Q: The target is the TfoX N-terminal domain-containing protein from Rhodospirillales: MAVSKDYLDWLCERLEPLGPITPRRMFSGAGLFIDGAMFGIVLNDTLYWKSDALTAAQFDAADCAPFSYQKKTGTTIVAALRKCPDEAFDEDDLLLDWARLGLEAGRRAALKKAARKARTKKPSAKASRAKKVKTKP

The starting design is an 88-residue minibinder: SKSGLTEEEAEAIIFRLLDEIAEAFAKVYVAADPDDMKEKLREYMKKMKAYIDFLEENGLTEKYPSYRIMLNMYRKYQAEQAAEEAAQ

The predicted pose of the binder on its target:
Amino acid sequence: MAVSKDYLDWLCERLEPLGPITPRRMFSGAGLFIDGAMFGIVLNDTLYWKSDALTAAQFDAADCAPFSYQKKTGTTIVAALRKCPDEAFDEDDLLLDWARLGLEAGRRAALKKAARKARTKKPSAKASRAKKVKTKP
Amino acid sequence: SKSGLTEEEAEAIIFRLLDEIAEAFAKVYVAADPDDMKEKLREYMKKMKAYIDFLEENGLTEKYPSYRIMLNMYRKYQAEQAAEEAAQ
């Protein structure tokens, strides 16, 4: 079932203090982006936050289930996505606290990918611009 | 079947292809940025195409209702890609 535009508009309004959010609808879900970093998704009527090793303990402490899907061999866990706890929707500040954890993880993922991309760029571009000896990390 | 596969052999391949689709789908939603998401979406559609092709080659399109759904999704994706290129 596709996520409704009204739900996304409502959610993005409540999350506005984080910064300018760009929702991207695709198939049965939507991704939430700030400055090109994905920090959350809505999938199967459920809001999930991005997570990584640095935020996992906080999500674990609140029993935020990871996204999972079925394979023939059993359930596969996607630890990078953690369900938003139901009580977070009771207050805007609480919702924002959880969303900020997602944004921290999302920004780290985007920076990690950008750093890998910069390392694998062609040496010929570096050679043709010899005056630029070092690139930013 | 037309490929000489037993019904059991064809079913095993289908489950593997569906697992691969599910894996590729999950990766779209853990993409780091919009370019990464585009790449993951391309991979998801490749896996979907493999499933579509397998069902067509083996005369199984009526047995698996997901065929029509995935074919429609794949065609919509192709039309969107063609429209993006034409707008250059």

How does it sit?

A: All structures and changes in binding here are computed predictions, unconfirmed by measurement. The binder's first helix runs past the target's Lys72, Lys71, Tyr69 and Leu43. The following loop hydrogen-bonds through its backbone to target Lys50 and Met38, and the second and third helices gather around target Phe27. Each variant is compared with the parent, the best design so far.

Q: Binder Glu23, in the first helix, forms a salt bridge with target Lys71. How does Glu23Asp affect the favourability of binding?

A: It is predicted to go up. Asp23 keeps the salt bridge and adds a hydrogen bond to target Tyr69, so the shorter side chain probably places its carboxylate where it can serve both. This becomes the parent.

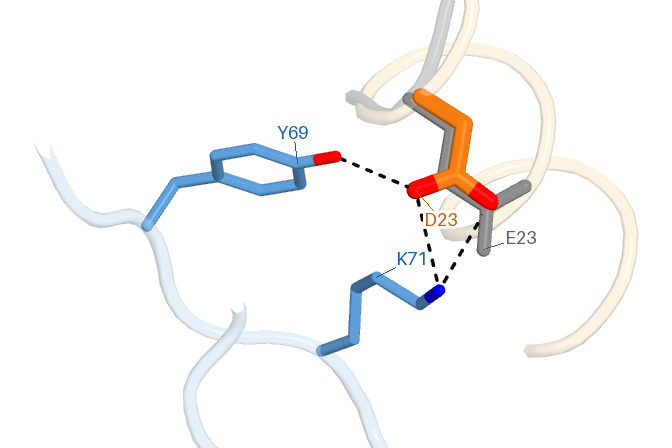
Glu23Asp beside target Tyr69 and Lys71, with the old side chain gray, the new one orange and target residues blue. Only one of the repeated predictions is pictured each time, with dashes for its possible hydrogen bonds; the text counts only contacts that most of the models share.

Q: Binder Phe25 rests on target Leu43, Asp36 pairs with target Lys113, and Lys38 has no lasting contact. Is a variant with Phe25Tyr, Asp36Gly and Lys38Tyr a better binder?

A: No, it is predicted to be much poorer. Tyr25 and Tyr38 hydrogen-bond to target Ser28 and Arg24, but Gly36 gives up the salt bridge, which shifts to binder Asp33. Glycine may also loosen the second helix, though no mutation can be singled out.

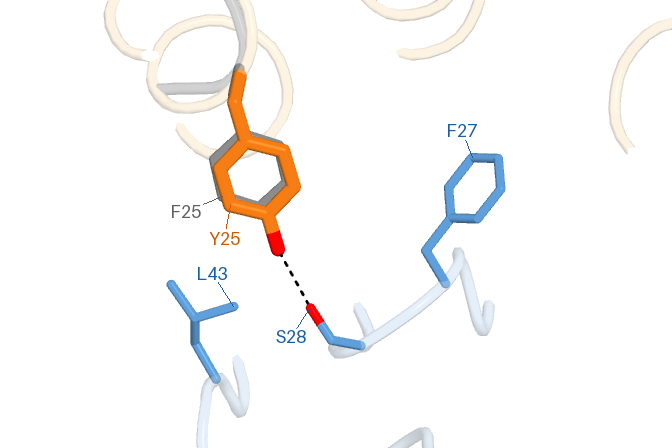
Phe25Tyr with target Phe27, Ser28 and Leu43.

Q: Asp33, in the binder's loop, only brushes target Phe33, Gly36 and Lys113. What does Asp33Gln do to predicted affinity?

A: It falls sharply, and the variant has no reliable placement on the target. Such faint contacts don't explain that. Aspartate often caps the start of a helix, which glutamine does poorly, so the loop's shape may suffer.

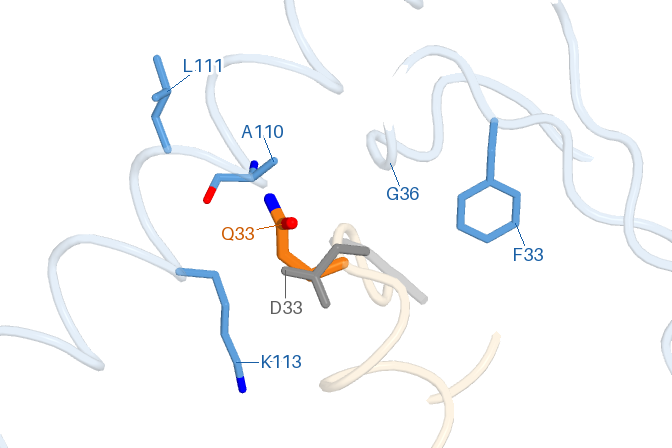
Asp33Gln laid onto the parent's pose, near target Phe33, Gly36 and Lys113.

Q: Binder Phe15, in the first helix, lies against target Lys72. Is binding lower or higher after Phe15Asn?

A: Higher, by prediction, and Asn15 is carried forward. It touches the same lysine, so the contacts show no cause. A small polar group may suit that charged neighbour better than a greasy ring.

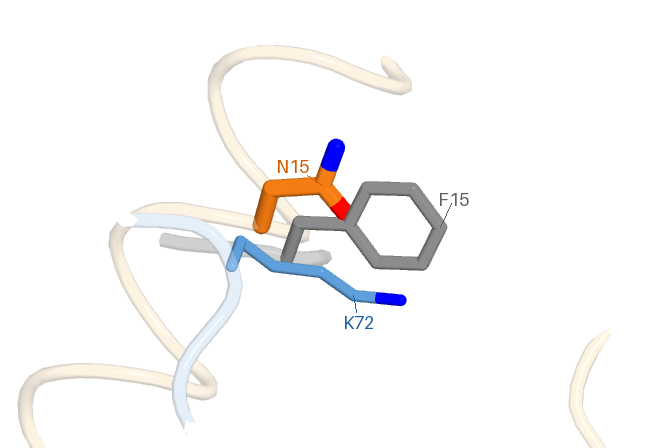
Phe15Asn beside target Lys72.

Q: Glu43, in the binder's second helix, has no persistent target contact. How does Glu43Ala affect binding?

A: Predicted binding is essentially unaffected, so the parent stays. Ala43 is also clear of the target. Binder Tyr29 loses a hydrogen bond to the backbone of target Gly29, at no apparent cost.

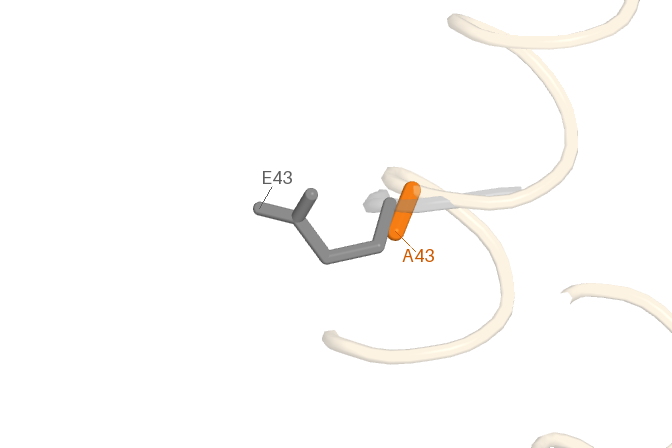
Glu43Ala, with no target residue close enough to draw.

Q: Binder Tyr29, late in the first helix, contacts target Met26, Gly29, Ile41 and Leu43, and hydrogen-bonds to the backbone of Met26 and Gly29. Is the Tyr29His version better?

A: No, it is predicted to bind far more weakly. His29 still meets Met26, Ile41 and Leu43 but makes neither hydrogen bond. The smaller, more polar ring probably fills this hydrophobic patch poorly.

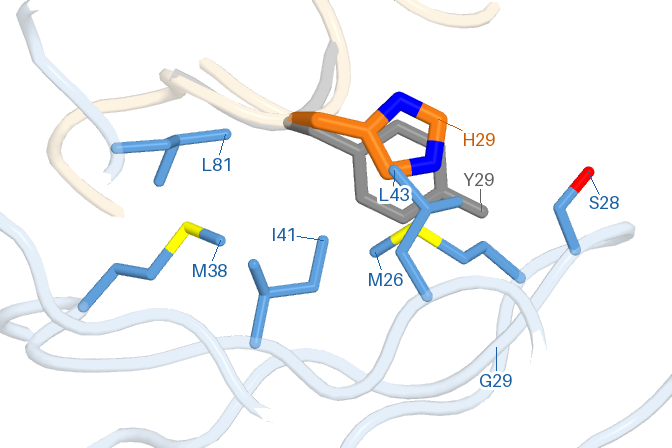
Tyr29His among target Met26, Gly29, Ile41 and Leu43.

Q: Binder Asp23 holds target Tyr69 and Lys71, Val28 grazes target Met26 and Met38, and Glu39 pairs with target Lys113. How does predicted affinity change with Asp23His, Val28Ile and Glu39Ala?

A: It drops steeply, and the binding geometry becomes uncertain. Removing acids that pair with target lysines is a plausible cause, but the three effects can't be separated.

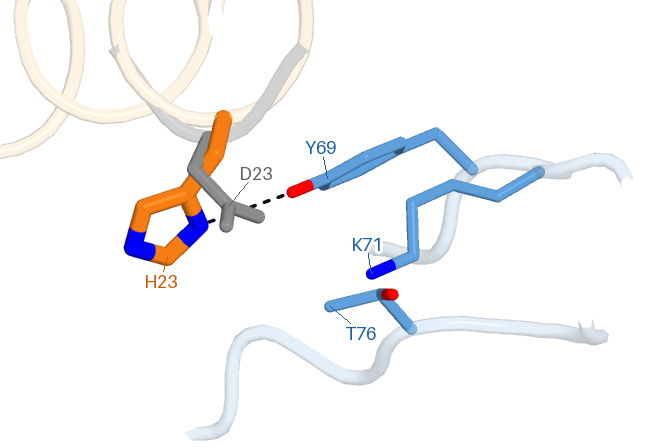
Asp23His with target Tyr69, Lys71 and Thr76.

Q: Ala32, in the binder's loop, bonds backbone to backbone with target Met38 and touches Ala109 and Lys113. Is binding lower or higher after Ala32Phe?

A: Lower, in the prediction. Phe32 keeps those contacts, but target Lys113 loses its salt bridge with binder Glu39 and pairs with Asp33. The ring may crowd the lysine out of position.

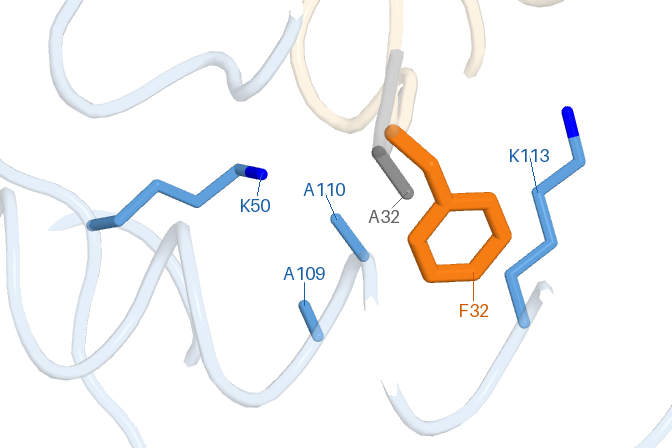
Ala32Phe with target Lys50, Ala109, Ala110 and Lys113.

Q: Asp19, in the binder's first helix, sits against target Lys71 and Lys72 and hydrogen-bonds to the backbone of Lys72 and Thr73. How does Asp19Gly affect the favourability of binding?

A: It is expected to go down. Gly19 only skims Lys71. The likely cost is the carboxylate's grip on this target loop, and perhaps some helix stability.

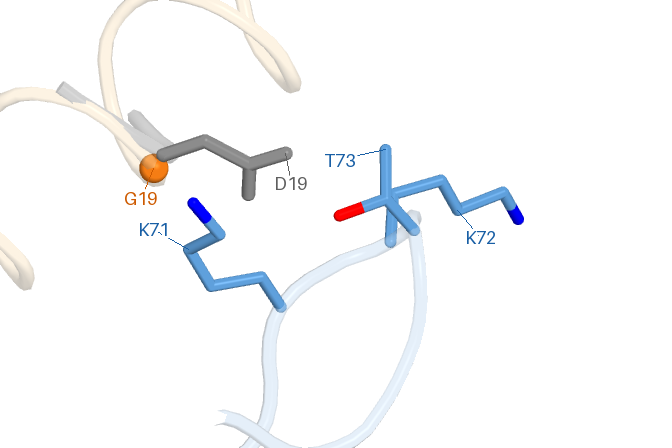
Asp19Gly beside target Lys71, Lys72 and Thr73.

Q: Binder Ala22 touches target Tyr69 and Lys71, Asp33 makes only light contact, and Pro34 opens the second helix against target Arg24, Phe33 and Gly36. Do Ala22Val, Asp33Leu and Pro34His make a better binder?

A: No, a much poorer one is predicted, with no dependable pose. Replacing both Asp33 and Pro34 could disturb the turn into the helix, although Val22 may contribute too.

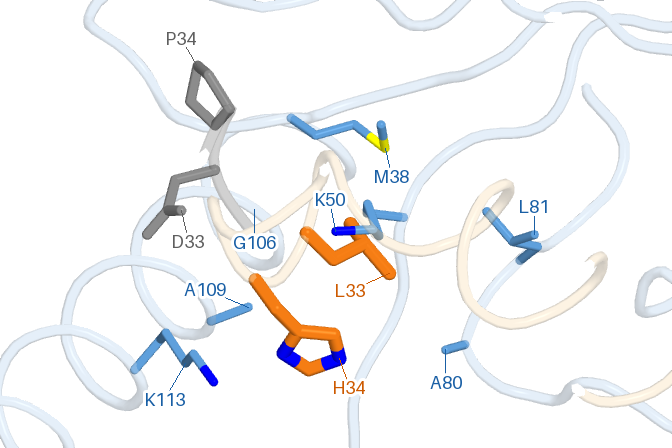
Pro34His and Asp33Leu laid onto the parent's pose, with target residues including Met38, Lys50 and Lys113.

Q: Leu41, in the binder's second helix, leans on target Phe27. What does Leu41Ile do to predicted affinity?

A: It rises, and this becomes the parent. Ile41 meets the same ring. Its different branching may fit more snugly, but the contacts alone don't show why.

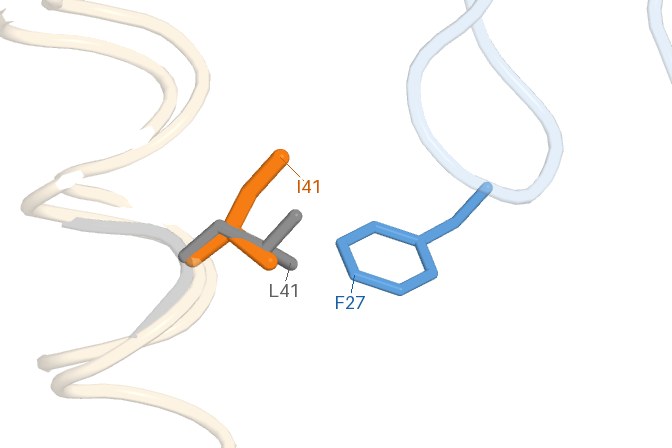
Leu41Ile against target Phe27.

Q: Binder Tyr29 still bonds to the target backbone and covers Met26, Ile41 and Leu43. Is binding lower or higher with Tyr29His on this parent?

A: Much lower again, as modelled. His29 lacks the hydrogen bonds, and contacts from binder Ala22 to target Lys71 and binder Val28 to target Met26 also go. The repeat supports a need for the larger ring.

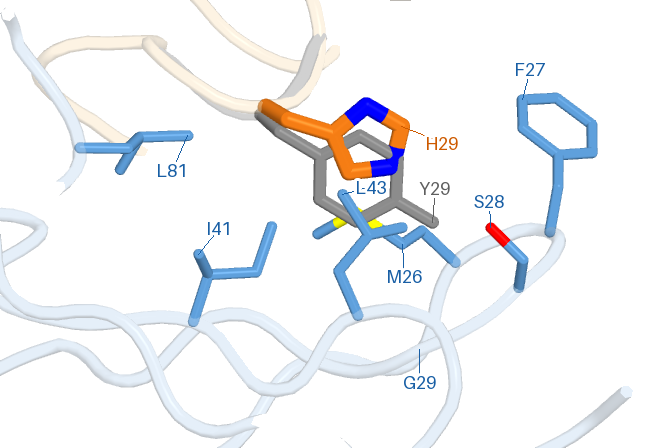
Tyr29His with target residues including Met26, Ile41 and Leu43.

Q: Binder Asp23 links target Tyr69 and Lys71. How does Asp23Tyr alone affect binding?

A: Its predicted favourability goes down greatly, and no trustworthy pose emerges. Tyrosine cannot form the salt bridge and is probably too bulky for a site that suits a short acid.

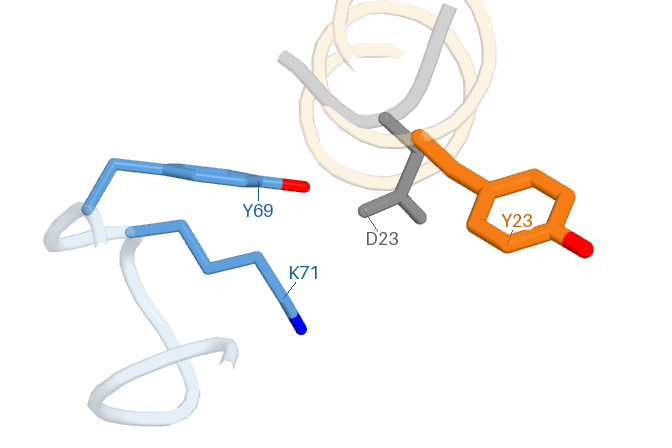
Asp23Tyr with target Tyr69 and Lys71.

Q: Binder Asp23 has those same partners, while Phe25 and Ile41 both contact target Phe27 in this parent. Is a variant with Asp23Glu, Phe25Arg and Ile41Lys better?

A: No, it is predicted to be poorer. Glu23 keeps the salt bridge but loses the bond to Tyr69, and Arg25 finds no stable partner. Lys41 leaves Phe27 for target Met26 and the backbone of target Arg25. Undoing two earlier gains could account for the decline, so this says little about Phe25Arg.

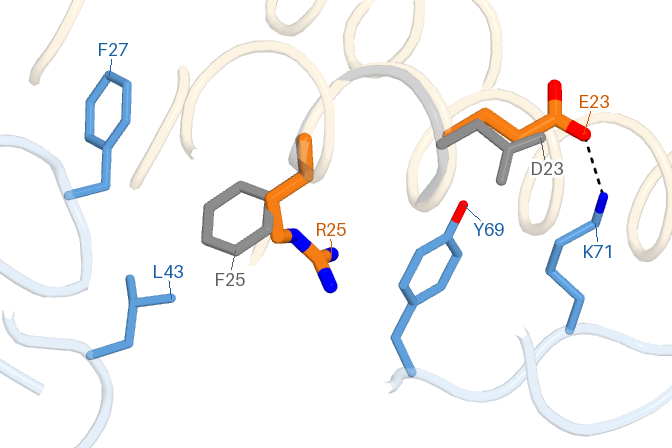
Asp23Glu and Phe25Arg with target Phe27, Leu43, Tyr69 and Lys71.

Q: Ala22, in the binder's first helix, lies against target Tyr69 and Lys71. How does predicted affinity change with Ala22Tyr?

A: It falls. Tyr22 has the same neighbours and adds no hydrogen bond. A large, rigid ring may fit awkwardly between them.

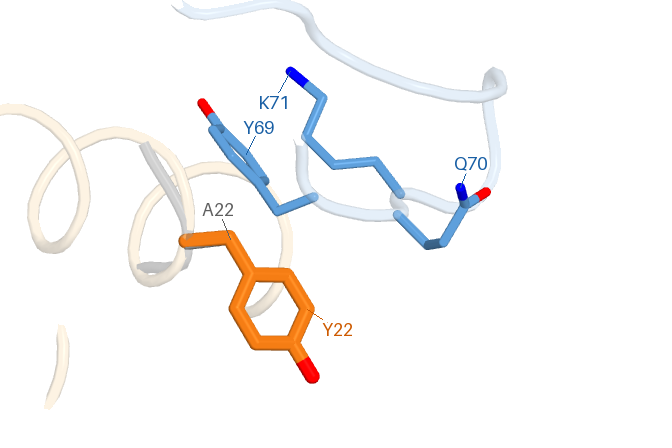
Ala22Tyr with target Tyr69, Gln70 and Lys71.

Q: Binder Asp33 sits lightly on the target, Pro34 meets target Arg24, Phe33 and Gly36, and Asp36 pairs with target Lys113. Is binding lower or higher after Asp33Tyr, Pro34Tyr and Asp36Tyr?

A: Far lower, by prediction, with no credible docked arrangement. Three large rings probably overload this turn while removing its proline and a salt bridge, but their shares are unknown.

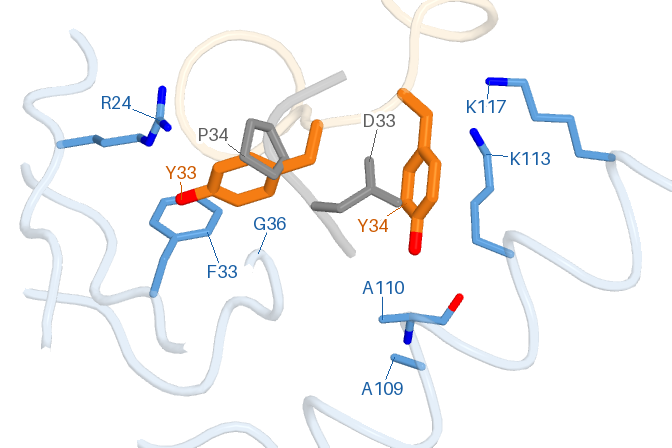
Pro34Tyr and Asp33Tyr laid onto the parent's pose, with target residues including Arg24, Phe33, Gly36 and Lys113.

Q: Val30, ending the binder's first helix, touches target Leu81. How does Val30Ala affect binding?

A: It is predicted to be about unchanged, so Val30 stays. Ala30 only just reaches target Lys50, Val78 and Leu81, suggesting that valine's extra contact contributes little.

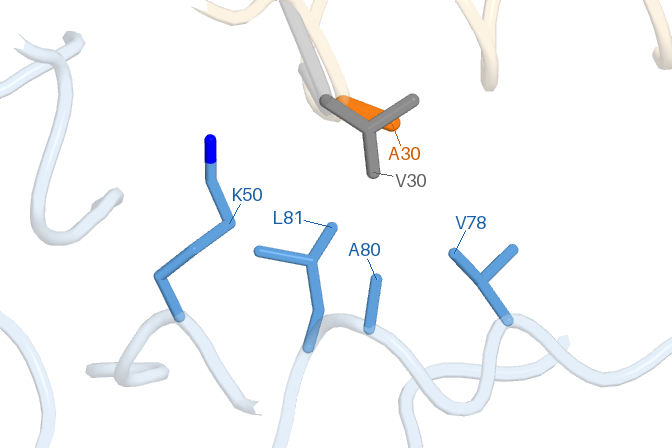
Val30Ala with target Lys50, Val78, Ala80 and Leu81.

Q: Binder Ala22 touches target Tyr69 and Lys71, Phe25 touches target Phe27, and Asp33 brushes target Phe33, Gly36 and Lys113. Do Ala22Leu, Phe25Arg and Asp33Thr make a better binder?

A: Yes, it is predicted to be better, and all three are kept. Leu22 lies against Tyr69 and Lys71, Thr33 reaches target Ala110, and Arg25 has no lasting contact. Binder Tyr29 gains target Phe67 while losing Met26, hydrogen bond included, so that bond seems dispensable. Leucine may adapt where tyrosine could not, and threonine can cap a helix as aspartate does, but none earns the credit alone.

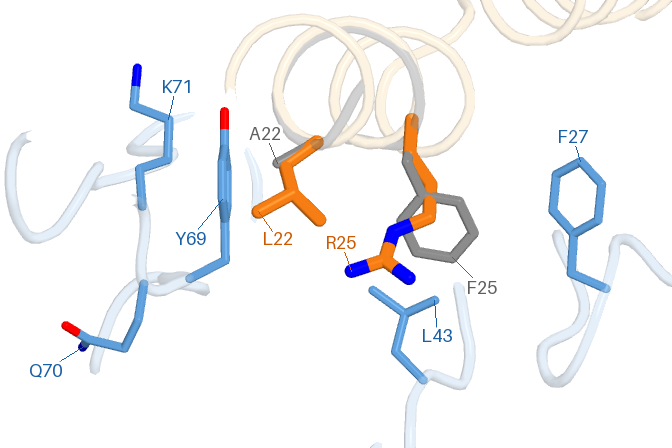
Ala22Leu and Phe25Arg with target Phe27, Leu43, Tyr69, Gln70 and Lys71.

Q: Ile14, in the binder's first helix, makes no regular target contact. What does Ile14Val do to predicted affinity?

A: It holds steady, and Ile14 stays. Val14 is also off the interface, which probably explains the indifference.

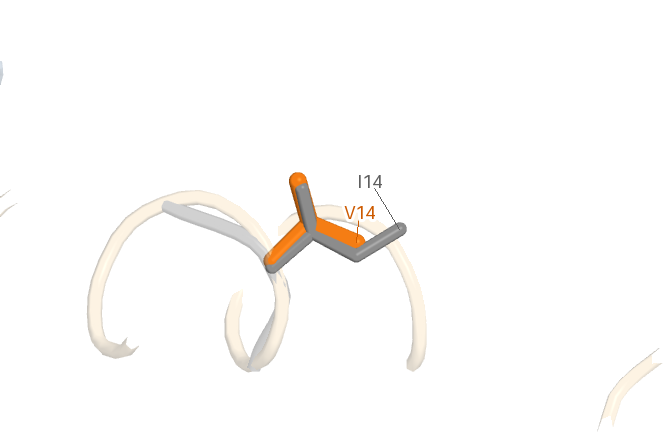
Ile14Val, with no target residue near enough to draw.

Q: Which design is best overall?

A: The one carrying Phe15Asn, Ala22Leu, Glu23Asp, Phe25Arg, Asp33Thr and Leu41Ile. It is predicted to bind far better than the start, with a confidently modelled interface.

Its sequence is: SKSGLTEEEAEAIINRLLDEILDARAKVYVAATPDDMKEKIREYMKKMKAYIDFLEENGLTEKYPSYRIMLNMYRKYQAEQAAEEAAQ

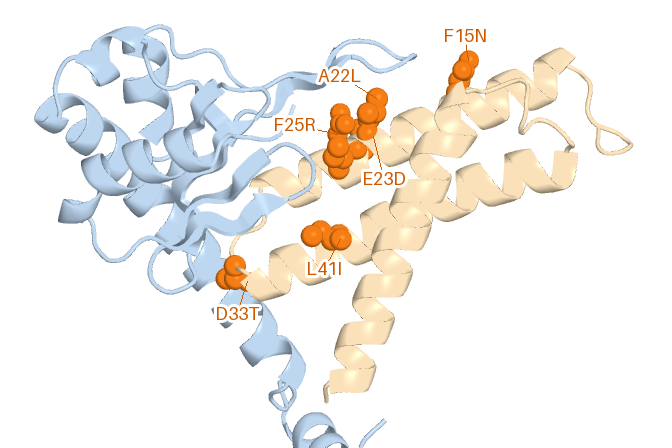
The final complex, with the target pale blue, the binder pale orange and side chains that differ from the start as orange spheres.

Q: What does this target want from a binder?

A: The predictions favor short acids at binder positions 19 and 23, facing the target stretch from Tyr69 to Thr73, with asparagine at 15 beside target Lys72. They favor tyrosine at 29, over target Ile41, Leu43 and Phe67. Target Phe27 is enclosed by hydrophobic binder residues, Ile41, Tyr44, Met45 and Met73, of which only the first was varied.

In the binder's loop, whose backbone bonds to target Lys50 and Met38, they favor a small residue at 32 and aspartate or threonine at 33. Thr33, Leu22 and Arg25 are supported only as a group. Binder Pro34 and the acids at 36 and 39, which pair with target Lys113, look worth keeping, though they were changed only in combinations.

The predictions argue against bulky rings at binder positions 22, 23 and 32, glycine at 19, histidine at 29 and glutamine at 33. Positions 14, 30 and 43 tolerate the smaller side chains tried.